# An antibody Fv against a Campylobacter excisionase-family DNA binding domain

The target is an excisionase-family DNA binding domain from Campylobacter.

Target sequence: MKIIKKLQKDGSFKEQTFYSVDEVAKMHSVTHTTVRLWISKGILKSIKLGKGYYMSKETILDFQKTDGLS

Starting Fv, numbered sequentially along each chain: VH: EVKLQESGPSLVKPSQTLSLTCSVTGDSITSNPWSWIRQFPGNRLEYMGFVDADGDTRYNPSLKSRISITRDTSKNQYYLDLNSVTTEDTAVYYCANSLLEYWGQGTTVTVSS VL: DIELTQSPATLSVTPGNSVSISCRASQSIAKFLGKYMLFWYQQKSHESPRLLIKYASTLASGIPSRFSGSGSGTDFTLSINSVETEDLAVYFCQQISEDPETFGGGTKLEIK

Here is the predicted structure of the unmutated complex.
Amino acid sequence: MKIIKKLQKDGSFKEQTFYSVDEVAKMHSVTHTTVRLWISKGILKSIKLGKGYYMSKETILDFQKTDGLS
Amino acid sequence: EVKLQESGPSLVKPSQTLSLTCSVTGDSITSNPWSWIRQFPGNRLEYMGFVDADGDTRYNPSLKSRISITRDTSKNQYYLDLNSVTTEDTAVYYCANSLLEYWGQGTTVTVSS
Amino acid sequence: DIELTQSPATLSVTPGNSVSISCRASQSIAKFLGKYMLFWYQQKSHESPRLLIKYASTLASGIPSRFSGSGSGTDFTLSINSVETEDLAVYFCQQISEDPETFGGGTKLEIK
Repeated sequence: MKIIKKLQKDGSFKEQTFYSVDEVAKMHSVTHTTVRLWISKGILKSIKLGKGYYMSKETILDFQKTDGLS
Repeated sequence: EVKLQESGPSLVKPSQTLSLTCSVTGDSITSNPWSWIRQFPGNRLEYMGFVDADGDTRYNPSLKSRISITRDTSKNQYYLDLNSVTTEDTAVYYCANSLLEYWGQGTTVTVSS
Repeated sequence: DIELTQSPATLSVTPGNSVSISCRASQSIAKFLGKYMLFWYQQKSHESPRLLIKYASTLASGIPSRFSGSGSGTDFTLSINSVETEDLAVYFCQQISEDPETFGGGTKLEIK
């Protein structure tokens, strides 16, 4: 889990929680390879931090509410 | 609206490379992942692979060393190359987006000597 | 690999009646955030496949409400209430729970 402070328009910071591919895989009892597949297909939105992919808590919640399709 | 159209030869000889083009209109090929699927005689569908928005590829292991998916962003096209074909590669070939919401009309490829 | 077995292979129905098509997976289909990674497609003669159902139960855009999907784990069902003559097609399930992605063998719906 990574916590990143995101600068807001009013100059304040808001914490944003990110999960690694391995953390998401463990939380949902799927393989690392499966989570990477879903990222590559555009089902799960992610950001790249160094060589790793991370998903925000907000991205995960948005997927629950939507189908991830346009 | 997004439209996809396959093009390429309808007849390929065994041991040659099958090469197909998918032309995409209504979207940039760098905005989405793009797939190839084939349908054999008798209706069986096989997912072949895709190229993602970053240009990285993922292939069905059953095709692994024979398949290559590439793209040309200036022409808004992506391509299928399937090496060393046999008569078992005779199928209708479809291009589609990775989540299979938009499909081309398909192109029939026959592998025959 | 996850094998998807559809049954029946062929189904005949009188318009106005309802049908169900089964898709059974050789392994449990991943449930991610309440969504099963299983999809249904319709293919009419001489056409490409058309997406019907996303995530086992979510109706795709533009699909009539007489189509519905259900199921969990290894057993999934496509239902068509009050079949219409334009529903003549082959129906496929697909999983993206595990690489490689796979399709069911198809179910042909015929109209009596």

All structures and binding outcomes here are computed predictions, not assay results.

## CDR-H3, CDR-L1 and their neighbours

In round 1, heavy-chain A53→T/L99→M probably improves binding, and both changes enter the running best. Position 53, in CDR-H2, has no steady target contact before or after. In CDR-H3, M99 lies against target K41, I43 and L69, as the leucine did. Flexible methionine may fit this largely hydrophobic patch better, but neither change is tested alone.

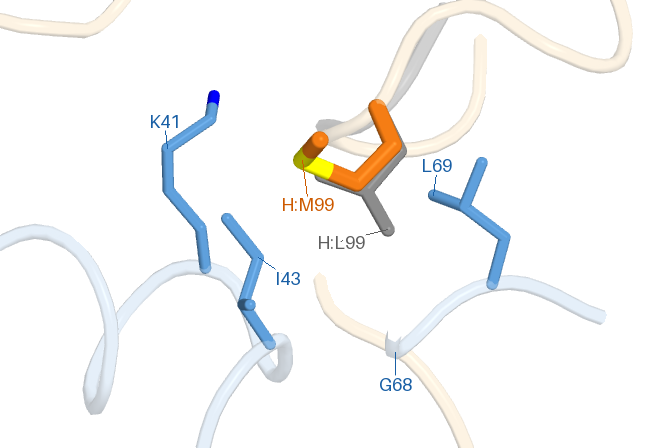
Heavy-chain L99→M, with the old side chain gray, the new one orange, and target K41, I43 and L69 blue. In every panel, a dashed line is a polar contact in that particular model; the text follows the consensus of the predictions, so the two can differ.

In round 2, the binder with light-chain K35→Q/I96→S should bind less avidly than the running best. In CDR-L1, K35 rests on target F63 and Q64 and forms a salt bridge with D67, whereas neutral glutamine only touches D67. In CDR-L3, S96 keeps the backbone hydrogen bond to target W38 but loses isoleucine's contact with K41. Either loss could matter.

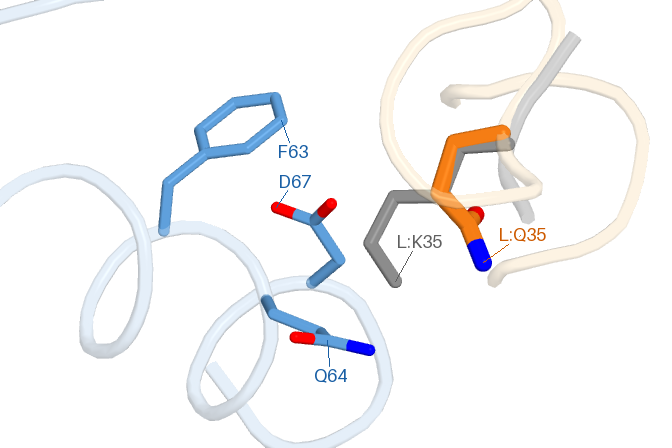
Light-chain K35→Q beside target F63, Q64 and D67.

Carrying light-chain K35→M alone in round 3, the binder is predicted to be impaired in binding. Methionine still reaches target F63, but D67 loses its salt bridges to both this position and light-chain K54. Together with the glutamine variant, this suggests that the positive charge matters here.

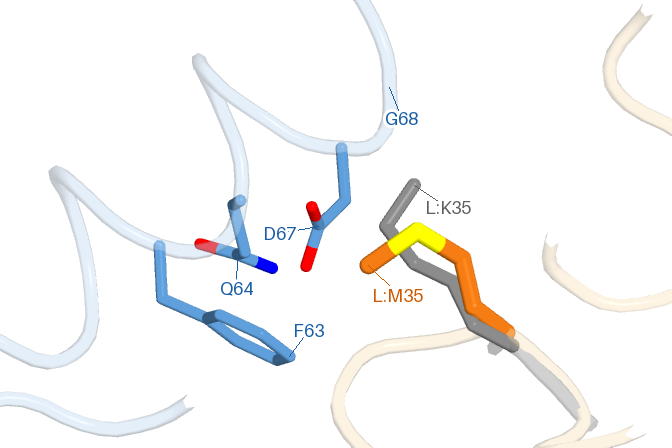
Light-chain K35→M beside target F63, Q64 and D67.

With heavy-chain S98→E/light-chain L33→Y in round 4, modelled binding comes out weaker than for the running best. E98, in CDR-H3, loses serine's hydrogen bond to the backbone of target K41. Y33, in CDR-L1, gains a hydrogen bond to target H28 but gives up leucine's contact with F63. Their effects cannot be separated.

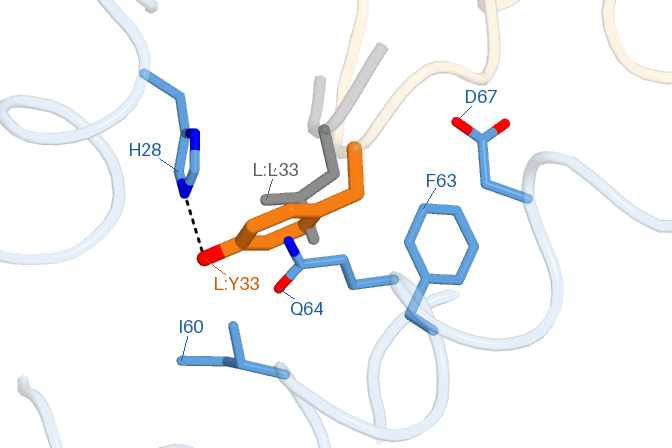
Light-chain L33→Y among target H28, I60, F63 and Q64.

## Around target L37, S40 and Y53

In round 5, heavy-chain F50→I probably strengthens binding, and it joins the running best. This CDR-H2 residue stays against target S40 and K41 while releasing L37. Nearby, heavy-chain D56 and R58 gain hydrogen bonds to target Y53 and S40, respectively, although heavy-chain Y47 loses its bond to K41. Removing the bulky ring may let the loop settle closer.

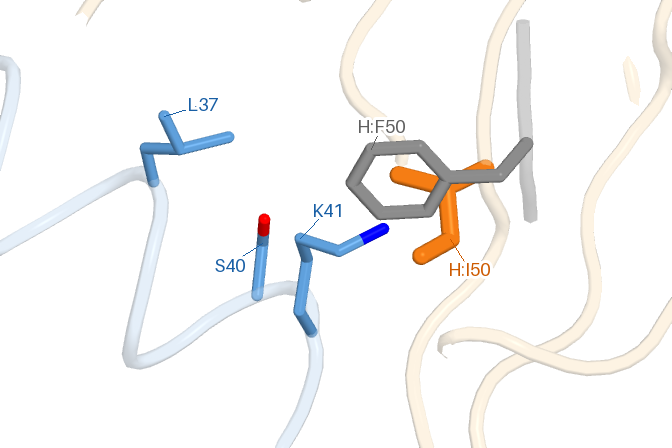
Heavy-chain F50→I beside target L37, S40 and K41.

In round 6, the binder with heavy-chain D56→G should bind about as avidly as the running best, which stays unchanged. Glycine gives up a salt bridge to target K48 and the hydrogen bond to Y53. Such polar contacts may be worth little because water competes for them.

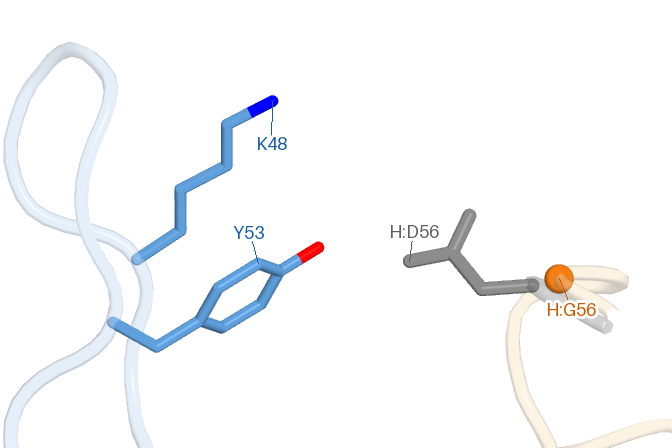
Heavy-chain D56→G near target K48 and Y53.

Carrying light-chain D99→E in round 7, the binder is essentially unchanged in predicted binding, so D99 stays. The longer CDR-L3 side chain lies against target L37, which aspartate only grazes. An acidic group presumably gains little from meeting a leucine.

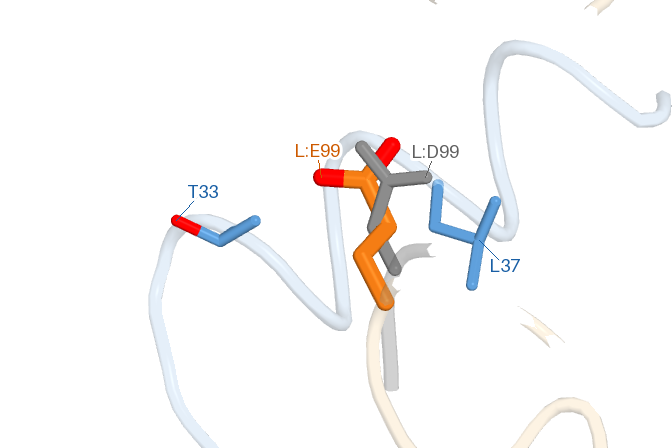
Light-chain D99→E near target T33 and L37.

## Around target W38, K41 and F63

With light-chain M37→F in round 8, computed binding comes out stronger, and the change is carried forward. Methionine in this CDR-L1 position touches target W38 and F63. Phenylalanine keeps both and adds I43, so its rigid ring appears to fill this aromatic, hydrophobic patch more completely.

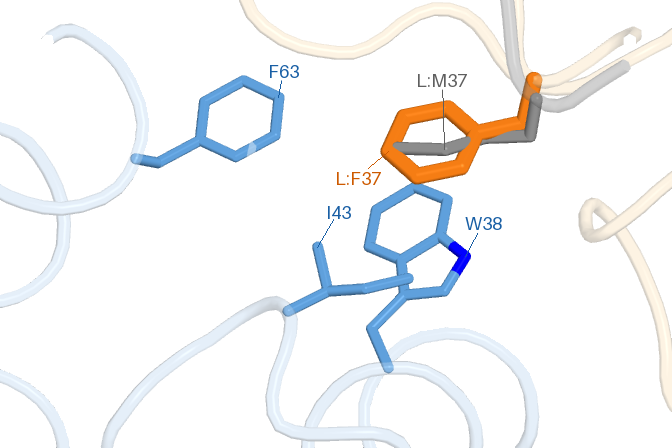
Light-chain M37→F among target W38, I43 and F63.

In round 9, heavy-chain I50→V probably makes little difference to binding, and I50 stays. Valine loses contact with target K41 and only brushes S40, while heavy-chain R58 settles against L37 and S40. Position 50 may matter more for leaving room than for its own contacts.

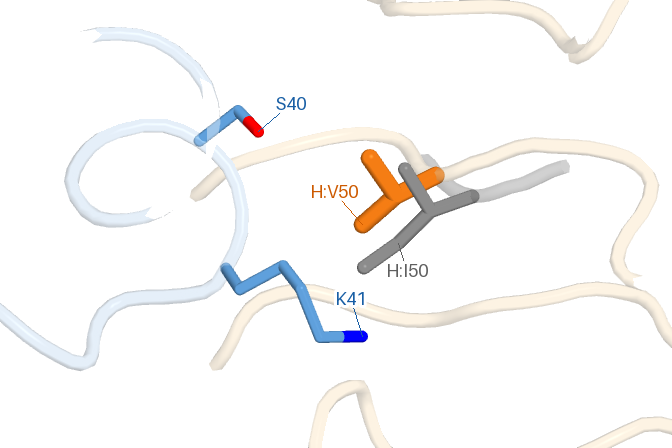
Heavy-chain I50→V beside target S40 and K41.

In round 10, the binder with light-chain S97→L should bind far less avidly than the running best. The backbone hydrogen bond from this CDR-L3 position to target T34 survives, and leucine adds contact with W38. However, light-chain A30, F32 and Y55 lose contact with target W38, I60 and F63, respectively. The extra bulk may push these neighbouring loops out of place.

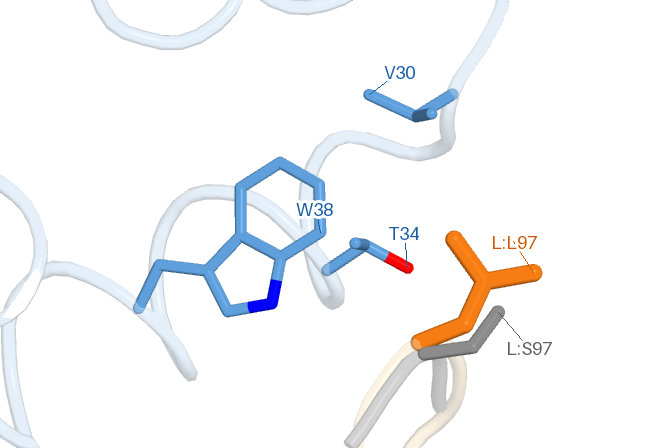
Light-chain S97→L near target V30, T34 and W38.

Carrying light-chain L33→K in round 11, the binder is expected to bind less well than the running best. Leucine sits on target I60 and F63, whereas lysine leaves both for polar Q64. A charged side chain seems poorly suited to covering this hydrophobic face of the helix.

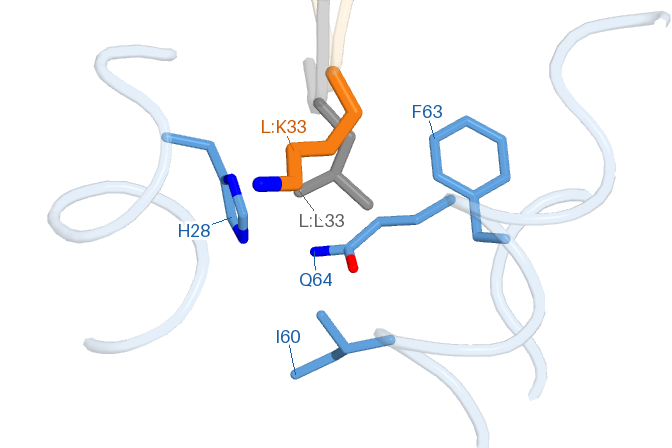
Light-chain L33→K near target I60, F63 and Q64.

## CDR-H2 and CDR-H3

With heavy-chain D52→R/M99→Y in round 12, predicted binding comes out weaker. Where aspartate only skims target S40, R52 rests on it and hydrogen-bonds to Y53. Y99 keeps methionine's contacts with target I43 and L69 and adds a hydrogen bond to the G42 backbone. These gains do not explain the outcome, though lost contacts elsewhere, including light-chain F32 with target I60, may contribute.

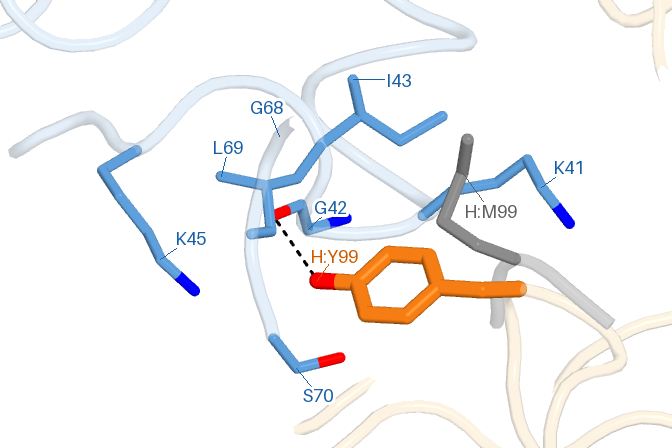
Heavy-chain M99→Y near target G42, I43 and L69.

In round 13, heavy-chain D56→V/S98→D probably impairs binding. V56 loses a marginal contact with target Y53. D98 keeps its own backbone hydrogen bond to target K41, but no longer nestles against that residue or bonds to its backbone. Since position 56 tolerates glycine, suspicion falls on D98, though it is not tested alone.

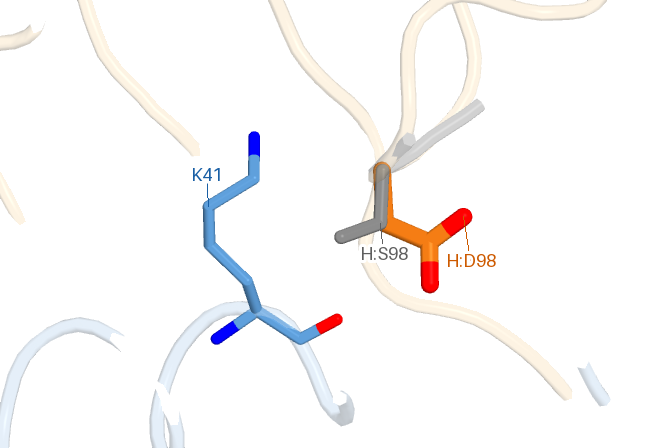
Heavy-chain S98→D beside target K41.

In round 14, the binder with heavy-chain S98→I alone should bind much less avidly than the running best. Isoleucine loses serine's hydrogen bonding with target K41 and scarcely reaches it. Glutamate, aspartate and isoleucine all forfeit the bond to the K41 backbone, suggesting that this site needs a small side chain with a hydroxyl donor.

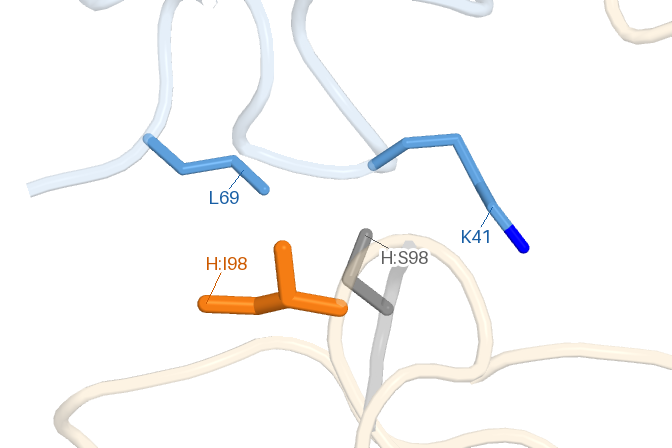
Heavy-chain S98→I near target K41 and L69.

Carrying heavy-chain D52→F/light-chain L33→P in round 15, the binder is predicted to be severely impaired in binding. F52 spreads over target R36, S40 and Y53, but P33 has no steady contact, abandoning I60 and F63. Proline may distort CDR-L1, or phenylalanine may shift the binder, as heavy-chain P33 and M99 also leave target K41 and L69, respectively.

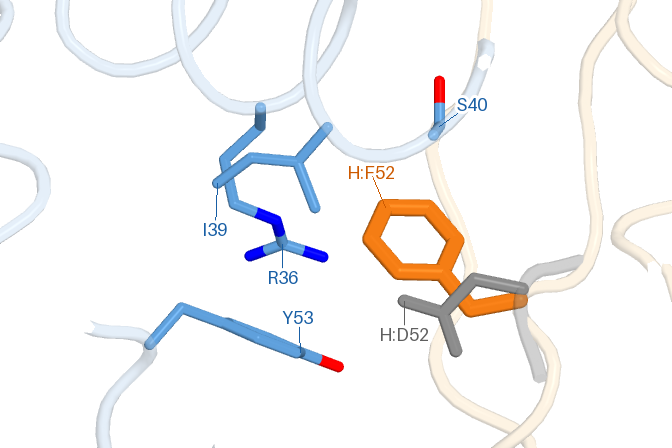
Heavy-chain D52→F near target R36, S40 and Y53, with the old binder laid onto the new pose.

## CDR-L2

With light-chain Y55→A in round 16, modelled binding comes out far weaker than for the running best. Tyrosine lies against target F63 and D67 and hydrogen-bonds to the D67 backbone. Alanine loses all of this and just brushes L69, probably leaving a gap.

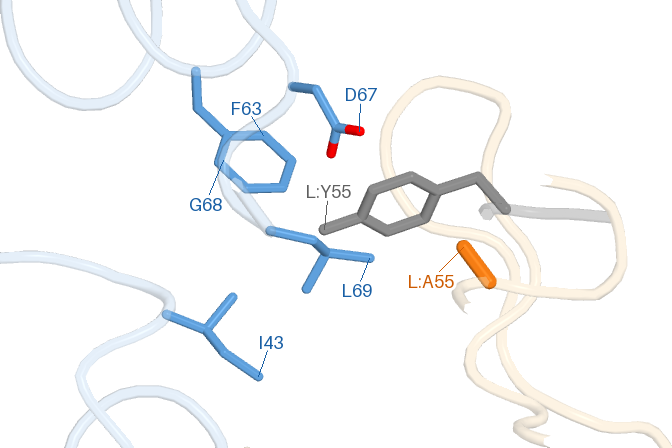
Light-chain Y55→A near target F63, D67 and L69.

In round 17, light-chain Y55→W probably weakens binding. Tryptophan keeps the contacts with target F63 and D67 and adds I43, but the hydrogen bond to the D67 backbone disappears, as does the salt bridge from light-chain K35. A ring seems to recover part of what alanine loses, with tyrosine's hydroxyl and size likely supplying the rest.

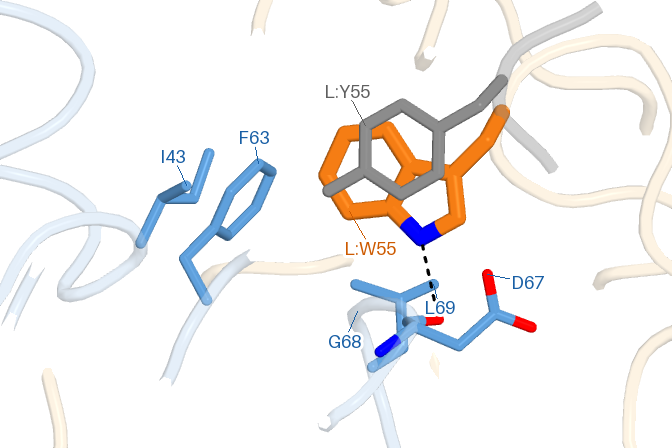
Light-chain Y55→W near target I43, F63 and D67.

## The whole interface

The overall best design comes from round 8 and carries heavy-chain F50→I/A53→T/L99→M and light-chain M37→F. It is predicted to bind far better than the starting Fv, with moderate confidence in the modelled interface.

Final sequence: VH: EVKLQESGPSLVKPSQTLSLTCSVTGDSITSNPWSWIRQFPGNRLEYMGIVDTDGDTRYNPSLKSRISITRDTSKNQYYLDLNSVTTEDTAVYYCANSMLEYWGQGTTVTVSS VL: DIELTQSPATLSVTPGNSVSISCRASQSIAKFLGKYFLFWYQQKSHESPRLLIKYASTLASGIPSRFSGSGSGTDFTLSINSVETEDLAVYFCQQISEDPETFGGGTKLEIK

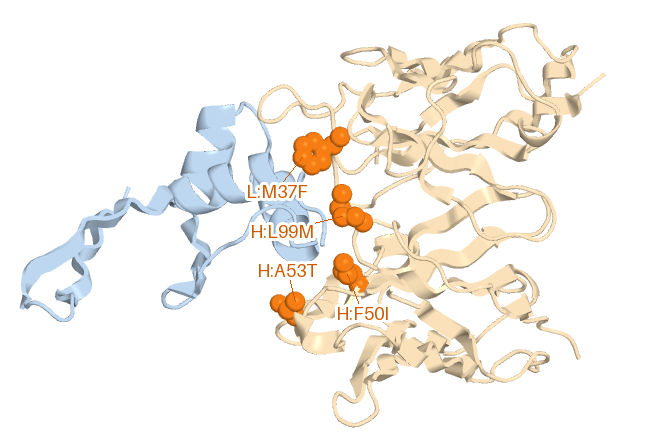
The final complex, with the target pale blue, the binder pale orange and side chains that differ from the start as orange spheres.

The predictions favor hydrophobic cover for target W38, I43, I60 and F63, supplied by light-chain F32, L33 and F37, with heavy-chain M99 spanning target I43 and L69. At target D67, they favor a positive charge at light-chain 35, supported by light-chain K54, and a tyrosine at light-chain 55 that offers both a ring and a hydrogen bond. Around target K41, which pairs with light-chain E101, they favor serine at heavy-chain 98 and a modest aliphatic residue at heavy-chain 50. Heavy-chain 56 and light-chain 99 tolerate the single changes tried.

The predictions argue against enlarging the serines at heavy-chain 98 and light-chain 97, neutralizing light-chain K35, putting a charge at light-chain 33 or replacing light-chain Y55. They favor an added contact mainly when it leaves this core in place.